Interviewer: How does a nanobody hold a surface where exposed aromatic and methionine side chains lie among charged groups and bare loop backbone? That is the problem posed by this site on a virulence factor domain-containing protein from Pseudomonadota.

The target sequence is: MAALTIVSWRGIPAQVIVKQGRKSAKVLLSPRFQHAIDRAAMRAGKGGSEAYMADWQRGAPRECGDDLQAEAEAEAARIEARFDDEALKRLVRQKGLACPA

The starting nanobody is: QVQLQESGGGLVQAGGSLRLSCTTSGFISSIRVMSWFRQAPGEEREFVGAIFISISTTYYADSVKGRFTISRDNAKNTFYLQMNSLKTEDTAVYYCAAIAFGASIDLPSLYWGQGTQVTVSS

Designer: It has to cover the greasy parts without depriving the polar groups of partners. Every structure and binding effect here is computed, not measured. Numbering runs sequentially along each chain, with no antibody scheme, and each mutant is compared with the baseline, the best design so far.

Interviewer: In the binder's CDR2, Ile55 rests against target His35, Asp38 and Arg39, and Thr57 against target Met42. What do I55Y and T57Y do together?

Designer: They give a predicted loss. Tyr57 still meets Met42, but Tyr55 no longer reaches His35. The rings may be too bulky for this helix face, though the pair cannot show which is responsible.

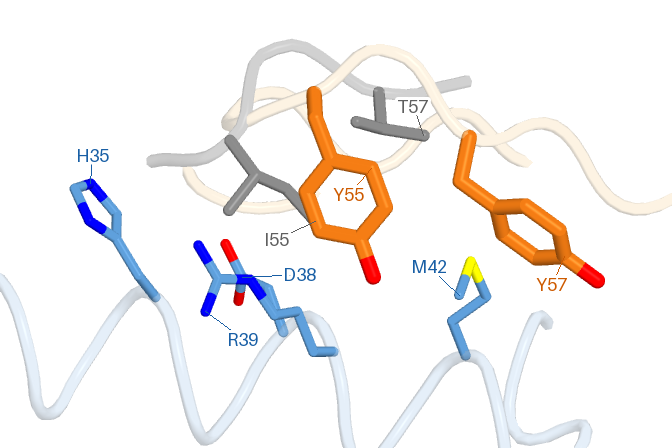
I55Y and T57Y, with old side chains in gray, new ones in orange, and target His35, Asp38, Arg39 and Met42 in blue. In every panel, a dashed line is a polar contact in that particular model; the description keeps to bonds found in a majority of the models.

Interviewer: Arg32 in CDR1 lies against target Gln34 and hydrogen bonds to it. What about R32Q?

Designer: The prediction is essentially unchanged. Glutamine keeps both interactions, which may be enough here, although binder Ser35 loses its hydrogen bond to target Ser49. The baseline keeps arginine.

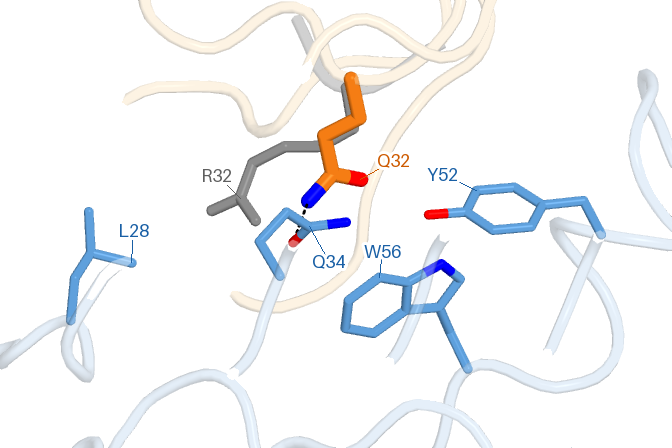
R32Q beside target Leu28, Gln34, Tyr52 and Trp56.

Interviewer: In CDR3, the backbone of Ile105 hydrogen bonds to target Lys26, and Leu110 touches target Ser49. How do I105L and L110M fare?

Designer: This mutant brings a predicted gain and becomes the baseline. Leu105 and Met110 keep the same partners, so the contacts do not explain the improvement, and neither mutation can take sole credit.

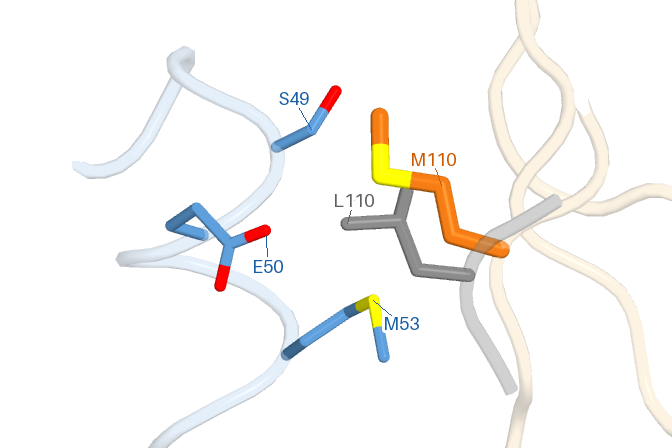
L110M with target Ser49, Glu50 and Met53.

Interviewer: Ile99, also in CDR3, sits against target Ser49, Tyr52 and Met53. What happens with I99F?

Designer: A predicted loss follows. The ring reaches target Trp56 but leaves Ser49, and binder Ser54 slips off target Gln34. A larger side chain may shift how the nanobody sits.

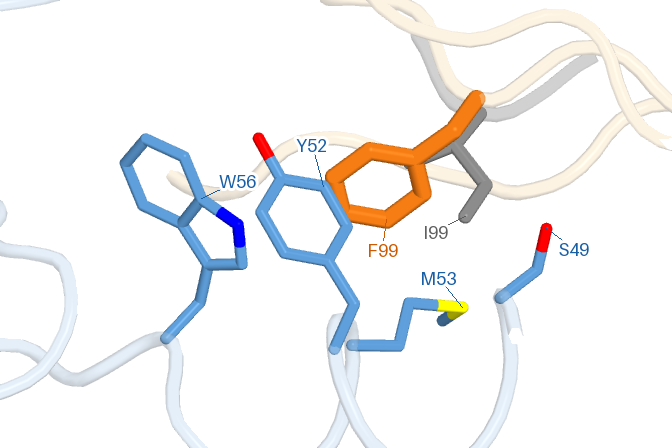
I99F among target Ser49, Tyr52, Met53 and Trp56.

Interviewer: And I55Y alone, replacing the isoleucine that lies on target His35, Asp38 and Arg39?

Designer: It is a predicted loss. Tyrosine keeps His35 and Arg39 this time but gives up Asp38. Both Tyr55 mutants suggest that compact isoleucine fits this stretch of helix better.

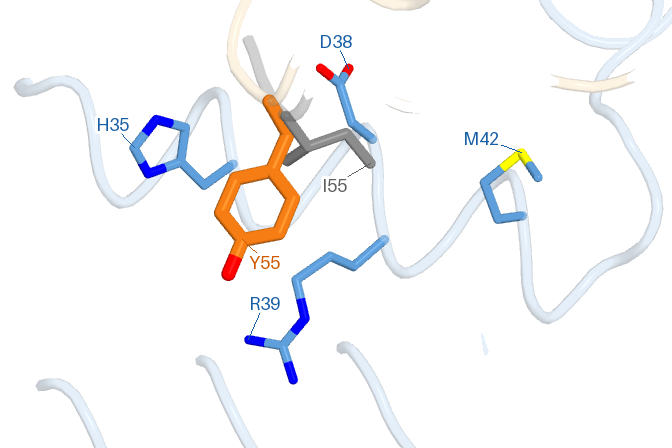
I55Y against target His35, Asp38, Arg39 and Met42.

Interviewer: Binder Ile99 and Met110 both touch target Ser49, and Ile99 also meets target Tyr52 and Met53. What comes of I99L with M110L?

Designer: The result is a predicted loss. Leu99 retains Tyr52 and Met53, Leu110 moves to Met53, and neither touches Ser49. Uncovering that serine may contribute.

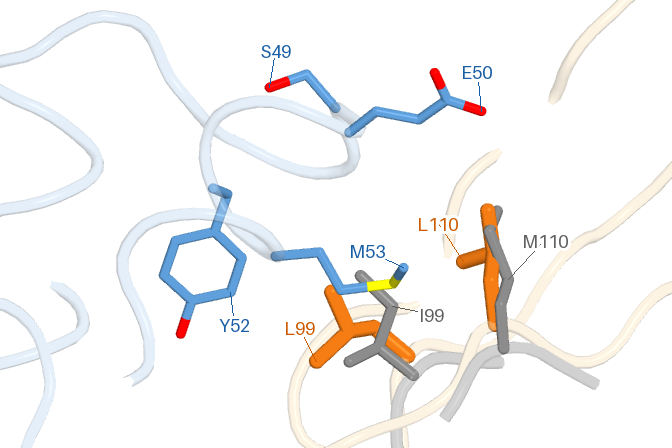
I99L and M110L near target Ser49, Glu50, Tyr52 and Met53.

Interviewer: Suppose I99L, at that same patch, comes with Y59F in CDR2, where the tyrosine leans on target Gly47?

Designer: That also gives a predicted loss. Phe59 stays on Gly47, while Leu99 again misses target Ser49 and binder Phe101 leaves target Gln15. Isoleucine's branching may matter, although I99L is not isolated in either mutant.

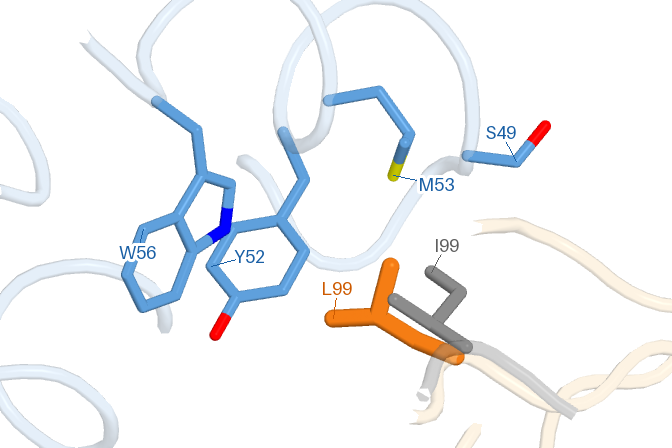
I99L with target Ser49, Tyr52, Met53 and Trp56.

Interviewer: Phe101 in CDR3 contacts target Gln15 and Trp56, while Met110 contacts target Ser49. What about F101L with M110L?

Designer: The pair produces a predicted loss. Leu101 keeps only Trp56, and Leu110 just grazes target Met53. Binder Asp106 gains a salt bridge to target Lys26, but binder Leu107 comes off Trp56, so the loop probably covers the tryptophan less well.

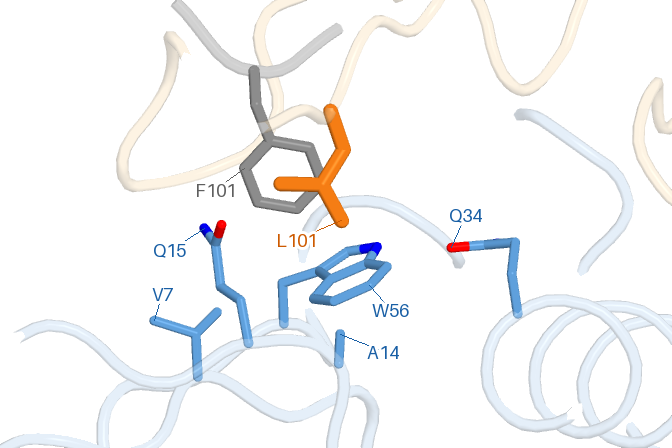
F101L near target Val7, Gln15, Gln34 and Trp56.

Interviewer: What does I99K do, given isoleucine's contacts with target Ser49, Tyr52 and Met53?

Designer: It causes a large predicted loss. Lysine hydrogen bonds to the backbone of target Gly47 and keeps Tyr52 and Met53, but misses Ser49, as leucine and phenylalanine do. Partly burying a charge among nonpolar groups likely adds to the cost of a poorer fit.

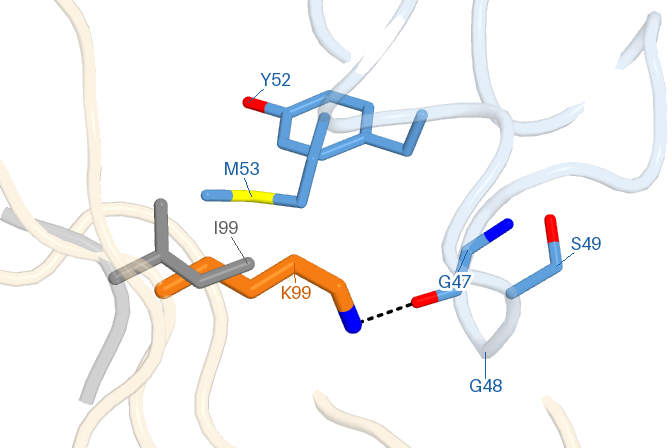
I99K beside target Gly47, Ser49, Tyr52 and Met53.

Interviewer: Asp106 in CDR3 bonds through its backbone to target Gln15, touches target Ile17 and forms a salt bridge with target Arg58. What if D106M accompanies I99F, over target Ser49, Tyr52 and Met53?

Designer: There is a predicted loss. Met106 lies against target Thr5, Ile17, Lys19 and Arg58 without the salt bridge or backbone bond, and Phe99 again trades Ser49 for target Trp56. Since I99F loses by itself, the cost of D106M is uncertain.

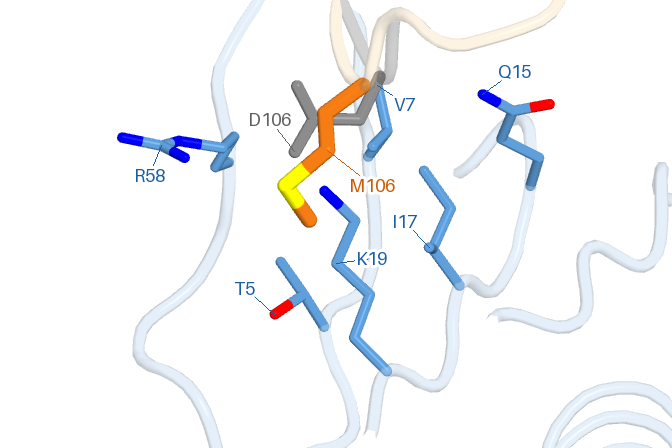
D106M among target Thr5, Gln15, Ile17, Lys19 and Arg58.

Interviewer: Phe52 in CDR2 nestles among target Asp38, Ala41, Met42, Gly47 and Tyr52. How does F52V turn out?

Designer: The predicted loss is large. Valine touches only Asp38, and is probably too short to span the space between the target's helix and loop.

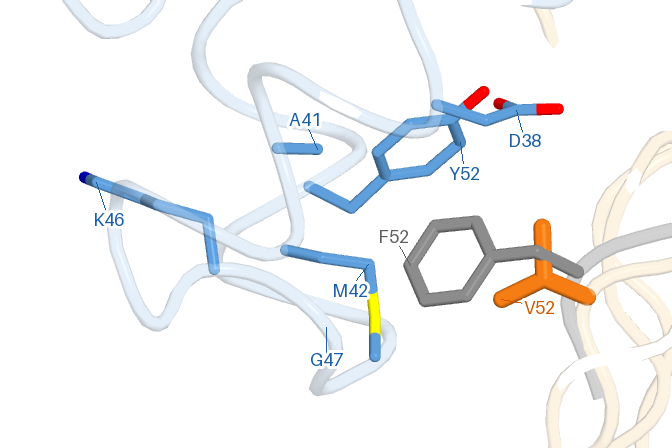
F52V with target Asp38, Ala41, Met42, Gly47 and Tyr52.

Interviewer: And M110I, replacing the binder methionine next to target Ser49?

Designer: Predicted binding holds about level, and methionine stays. Isoleucine only brushes target Met53, which suggests that contact with Ser49 from this position is dispensable.

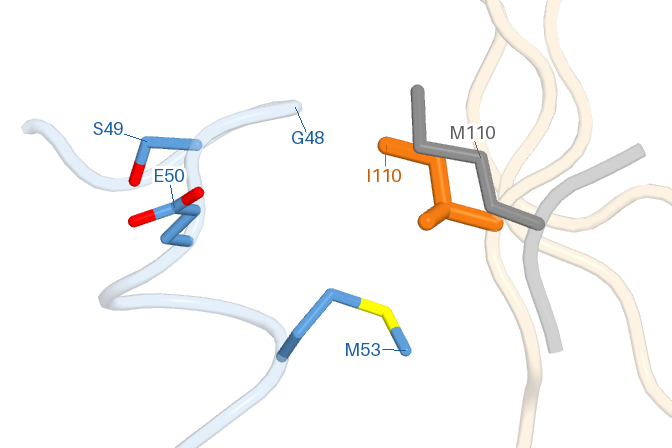
M110I near target Gly48, Ser49, Glu50 and Met53.

Interviewer: What about R32E with M110G, changing the binder residues that meet target Gln34 and Ser49, respectively?

Designer: Together they bring a large predicted loss. Glu32 still touches and hydrogen bonds to Gln34, while Gly110 scarcely reaches target Met53. Charge reversal, a more flexible CDR3, or both could be responsible.

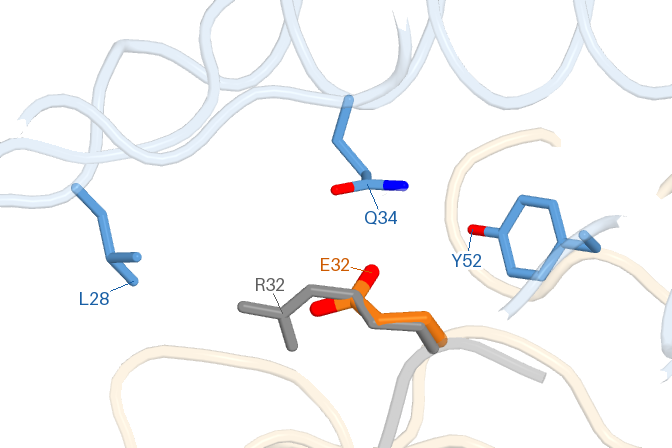
R32E beside target Leu28, Gln34 and Tyr52.

Interviewer: F52K replaces the binder ring that contacts target Asp38, Ala41, Met42, Gly47 and Tyr52. What is the outcome?

Designer: It is a predicted gain, and Lys52 joins Leu105 and Met110 in the baseline. Lysine lies along Asp38, Met42 and Tyr52 and hydrogen bonds to the backbone of Gly47. Its long chain plausibly supplies the reach that valine lacks, while its amine satisfies a loop carbonyl. Binder Phe47 also gains contact with target Ser49, and binder Tyr59 with target Gly48.

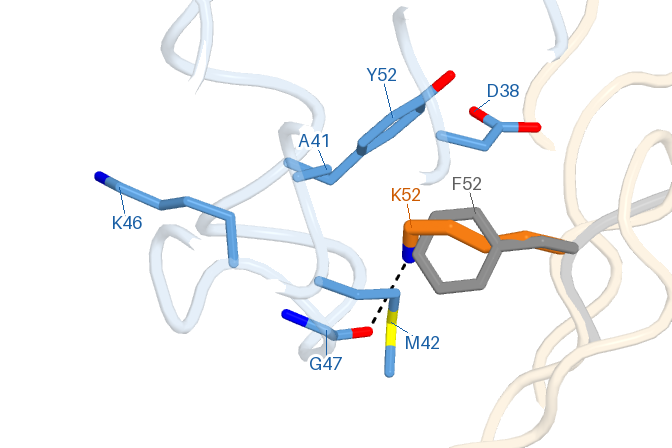
F52K among target Asp38, Ala41, Met42, Gly47 and Tyr52.

Interviewer: What if K52L replaces that lysine, along with A103P in CDR3, where the alanine backbone bonds to target Lys26?

Designer: That mutant shows a predicted loss. Pro103 keeps the backbone bond. Leu52 touches target Asp38, Met42 and Gly47, but loses target Tyr52 and the hydrogen bond to Gly47. This fits a need for reach and a polar tip, though proline may contribute.

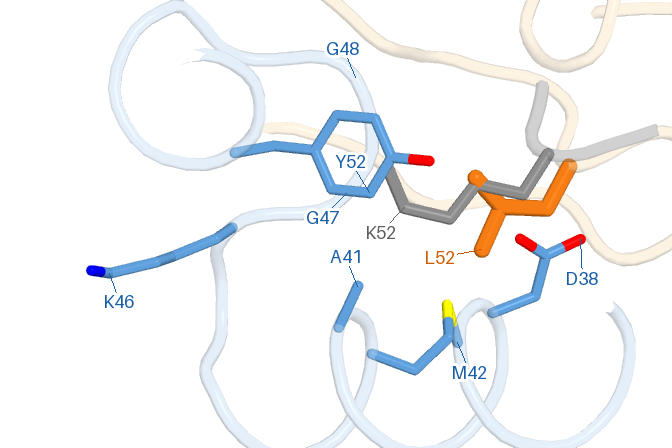
K52L with target Asp38, Met42, Gly47 and Tyr52.

Interviewer: How about R32Q with A103P, at the binder positions bonded to target Gln34 and Lys26?

Designer: A large predicted loss results. Gln32 bonds to target Gln34 and Tyr52, but Pro103 has no lasting contact, binder Lys52 leaves Tyr52, and binder Ser54 loses its bond to the Gln34 backbone. The disturbance seems to spread across the loops.

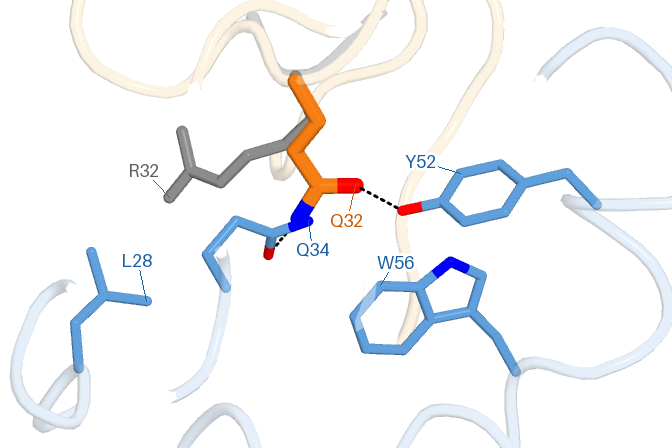
R32Q near target Leu28, Gln34, Tyr52 and Trp56.

Interviewer: Ser109 in CDR3 only skims target Met53. What does S109A do with R32Q, beside target Gln34?

Designer: They give a predicted loss. Ala109 remains peripheral, and Gln32 again adds a bond to target Tyr52. Binder Lys52 and Tyr59 gain polar contacts, but binder Ser35 and Phe37 let go of target Ser49, and binder Phe47 of target Gly48, which may outweigh them.

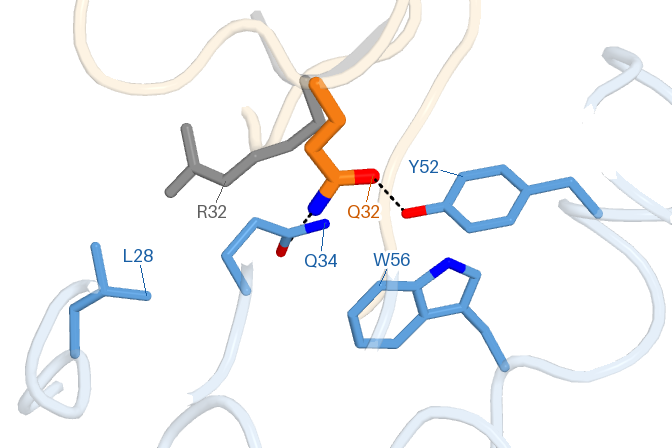
R32Q with target Leu28, Gln34, Tyr52 and Trp56.

Interviewer: And R32Q alone on this baseline, where arginine still bonds to target Gln34?

Designer: Here it is a large predicted loss. Glutamine touches Gln34 but bonds to target Tyr52 instead, and the same contacts with target Ser49 and Gly48 disappear, despite a new salt bridge from binder Lys52 to target Asp38. R32Q is neutral in the starting design, so its cost apparently depends on the mutations carried since, perhaps F52K. The contacts do not clearly explain why the loss is smaller with S109A.

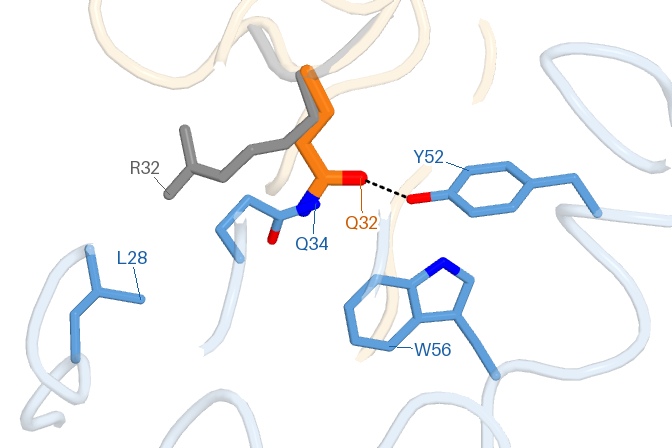
R32Q alongside target Leu28, Gln34, Tyr52 and Trp56.

Interviewer: Which design comes out best overall?

Designer: The one carrying F52K, I105L and L110M. It shows a large predicted gain over the start, with moderate confidence in the modelled interface.

Its sequence is: QVQLQESGGGLVQAGGSLRLSCTTSGFISSIRVMSWFRQAPGEEREFVGAIKISISTTYYADSVKGRFTISRDNAKNTFYLQMNSLKTEDTAVYYCAAIAFGASLDLPSMYWGQGTQVTVSS

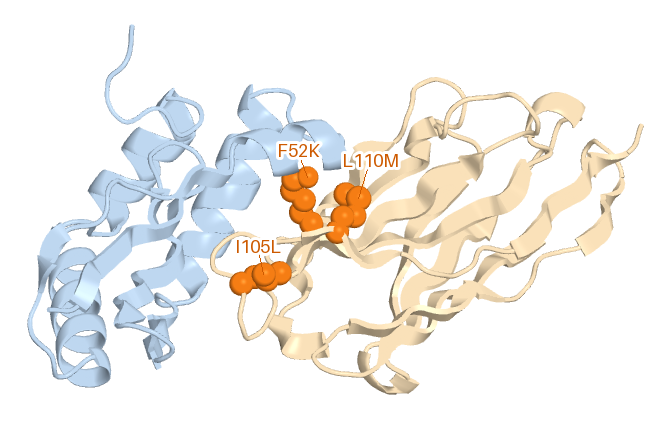
The whole final complex, with the target pale blue, the binder pale orange, and the side chains changed by F52K, I105L and L110M as orange spheres.

Interviewer: So what does this target want from a binder?

Designer: The predictions favor a long side chain at binder position 52 that lies across target Asp38, Met42 and Tyr52 and donates a hydrogen bond to the Gly47 backbone. Lysine does best, ahead of phenylalanine. They favor isoleucine at position 55 on the neighboring helix face, and at position 99 over target Ser49, Tyr52 and Met53. Arginine is preferred at position 32, beside target Gln34, while binder Ser35, Phe37 and Phe47 gather around target Ser49.

In the favored CDR3, Phe101, Leu107 and Pro108 cover target Trp56, backbone groups bond to target Lys26, and Asp106 pairs with target Lys19 and Arg58, although their separate contributions are unresolved. Position 110 accepts methionine or isoleucine.

The predictions argue against a short side chain at binder position 52, tyrosine at 55, a ring or a positive charge at 99, and replacing Arg32 in the final design. A new hydrogen bond is not enough by itself. Lysine reaches the backbone of target Gly47 from either position 52 or position 99, with opposite predicted effects, so what surrounds the rest of the side chain probably decides its value.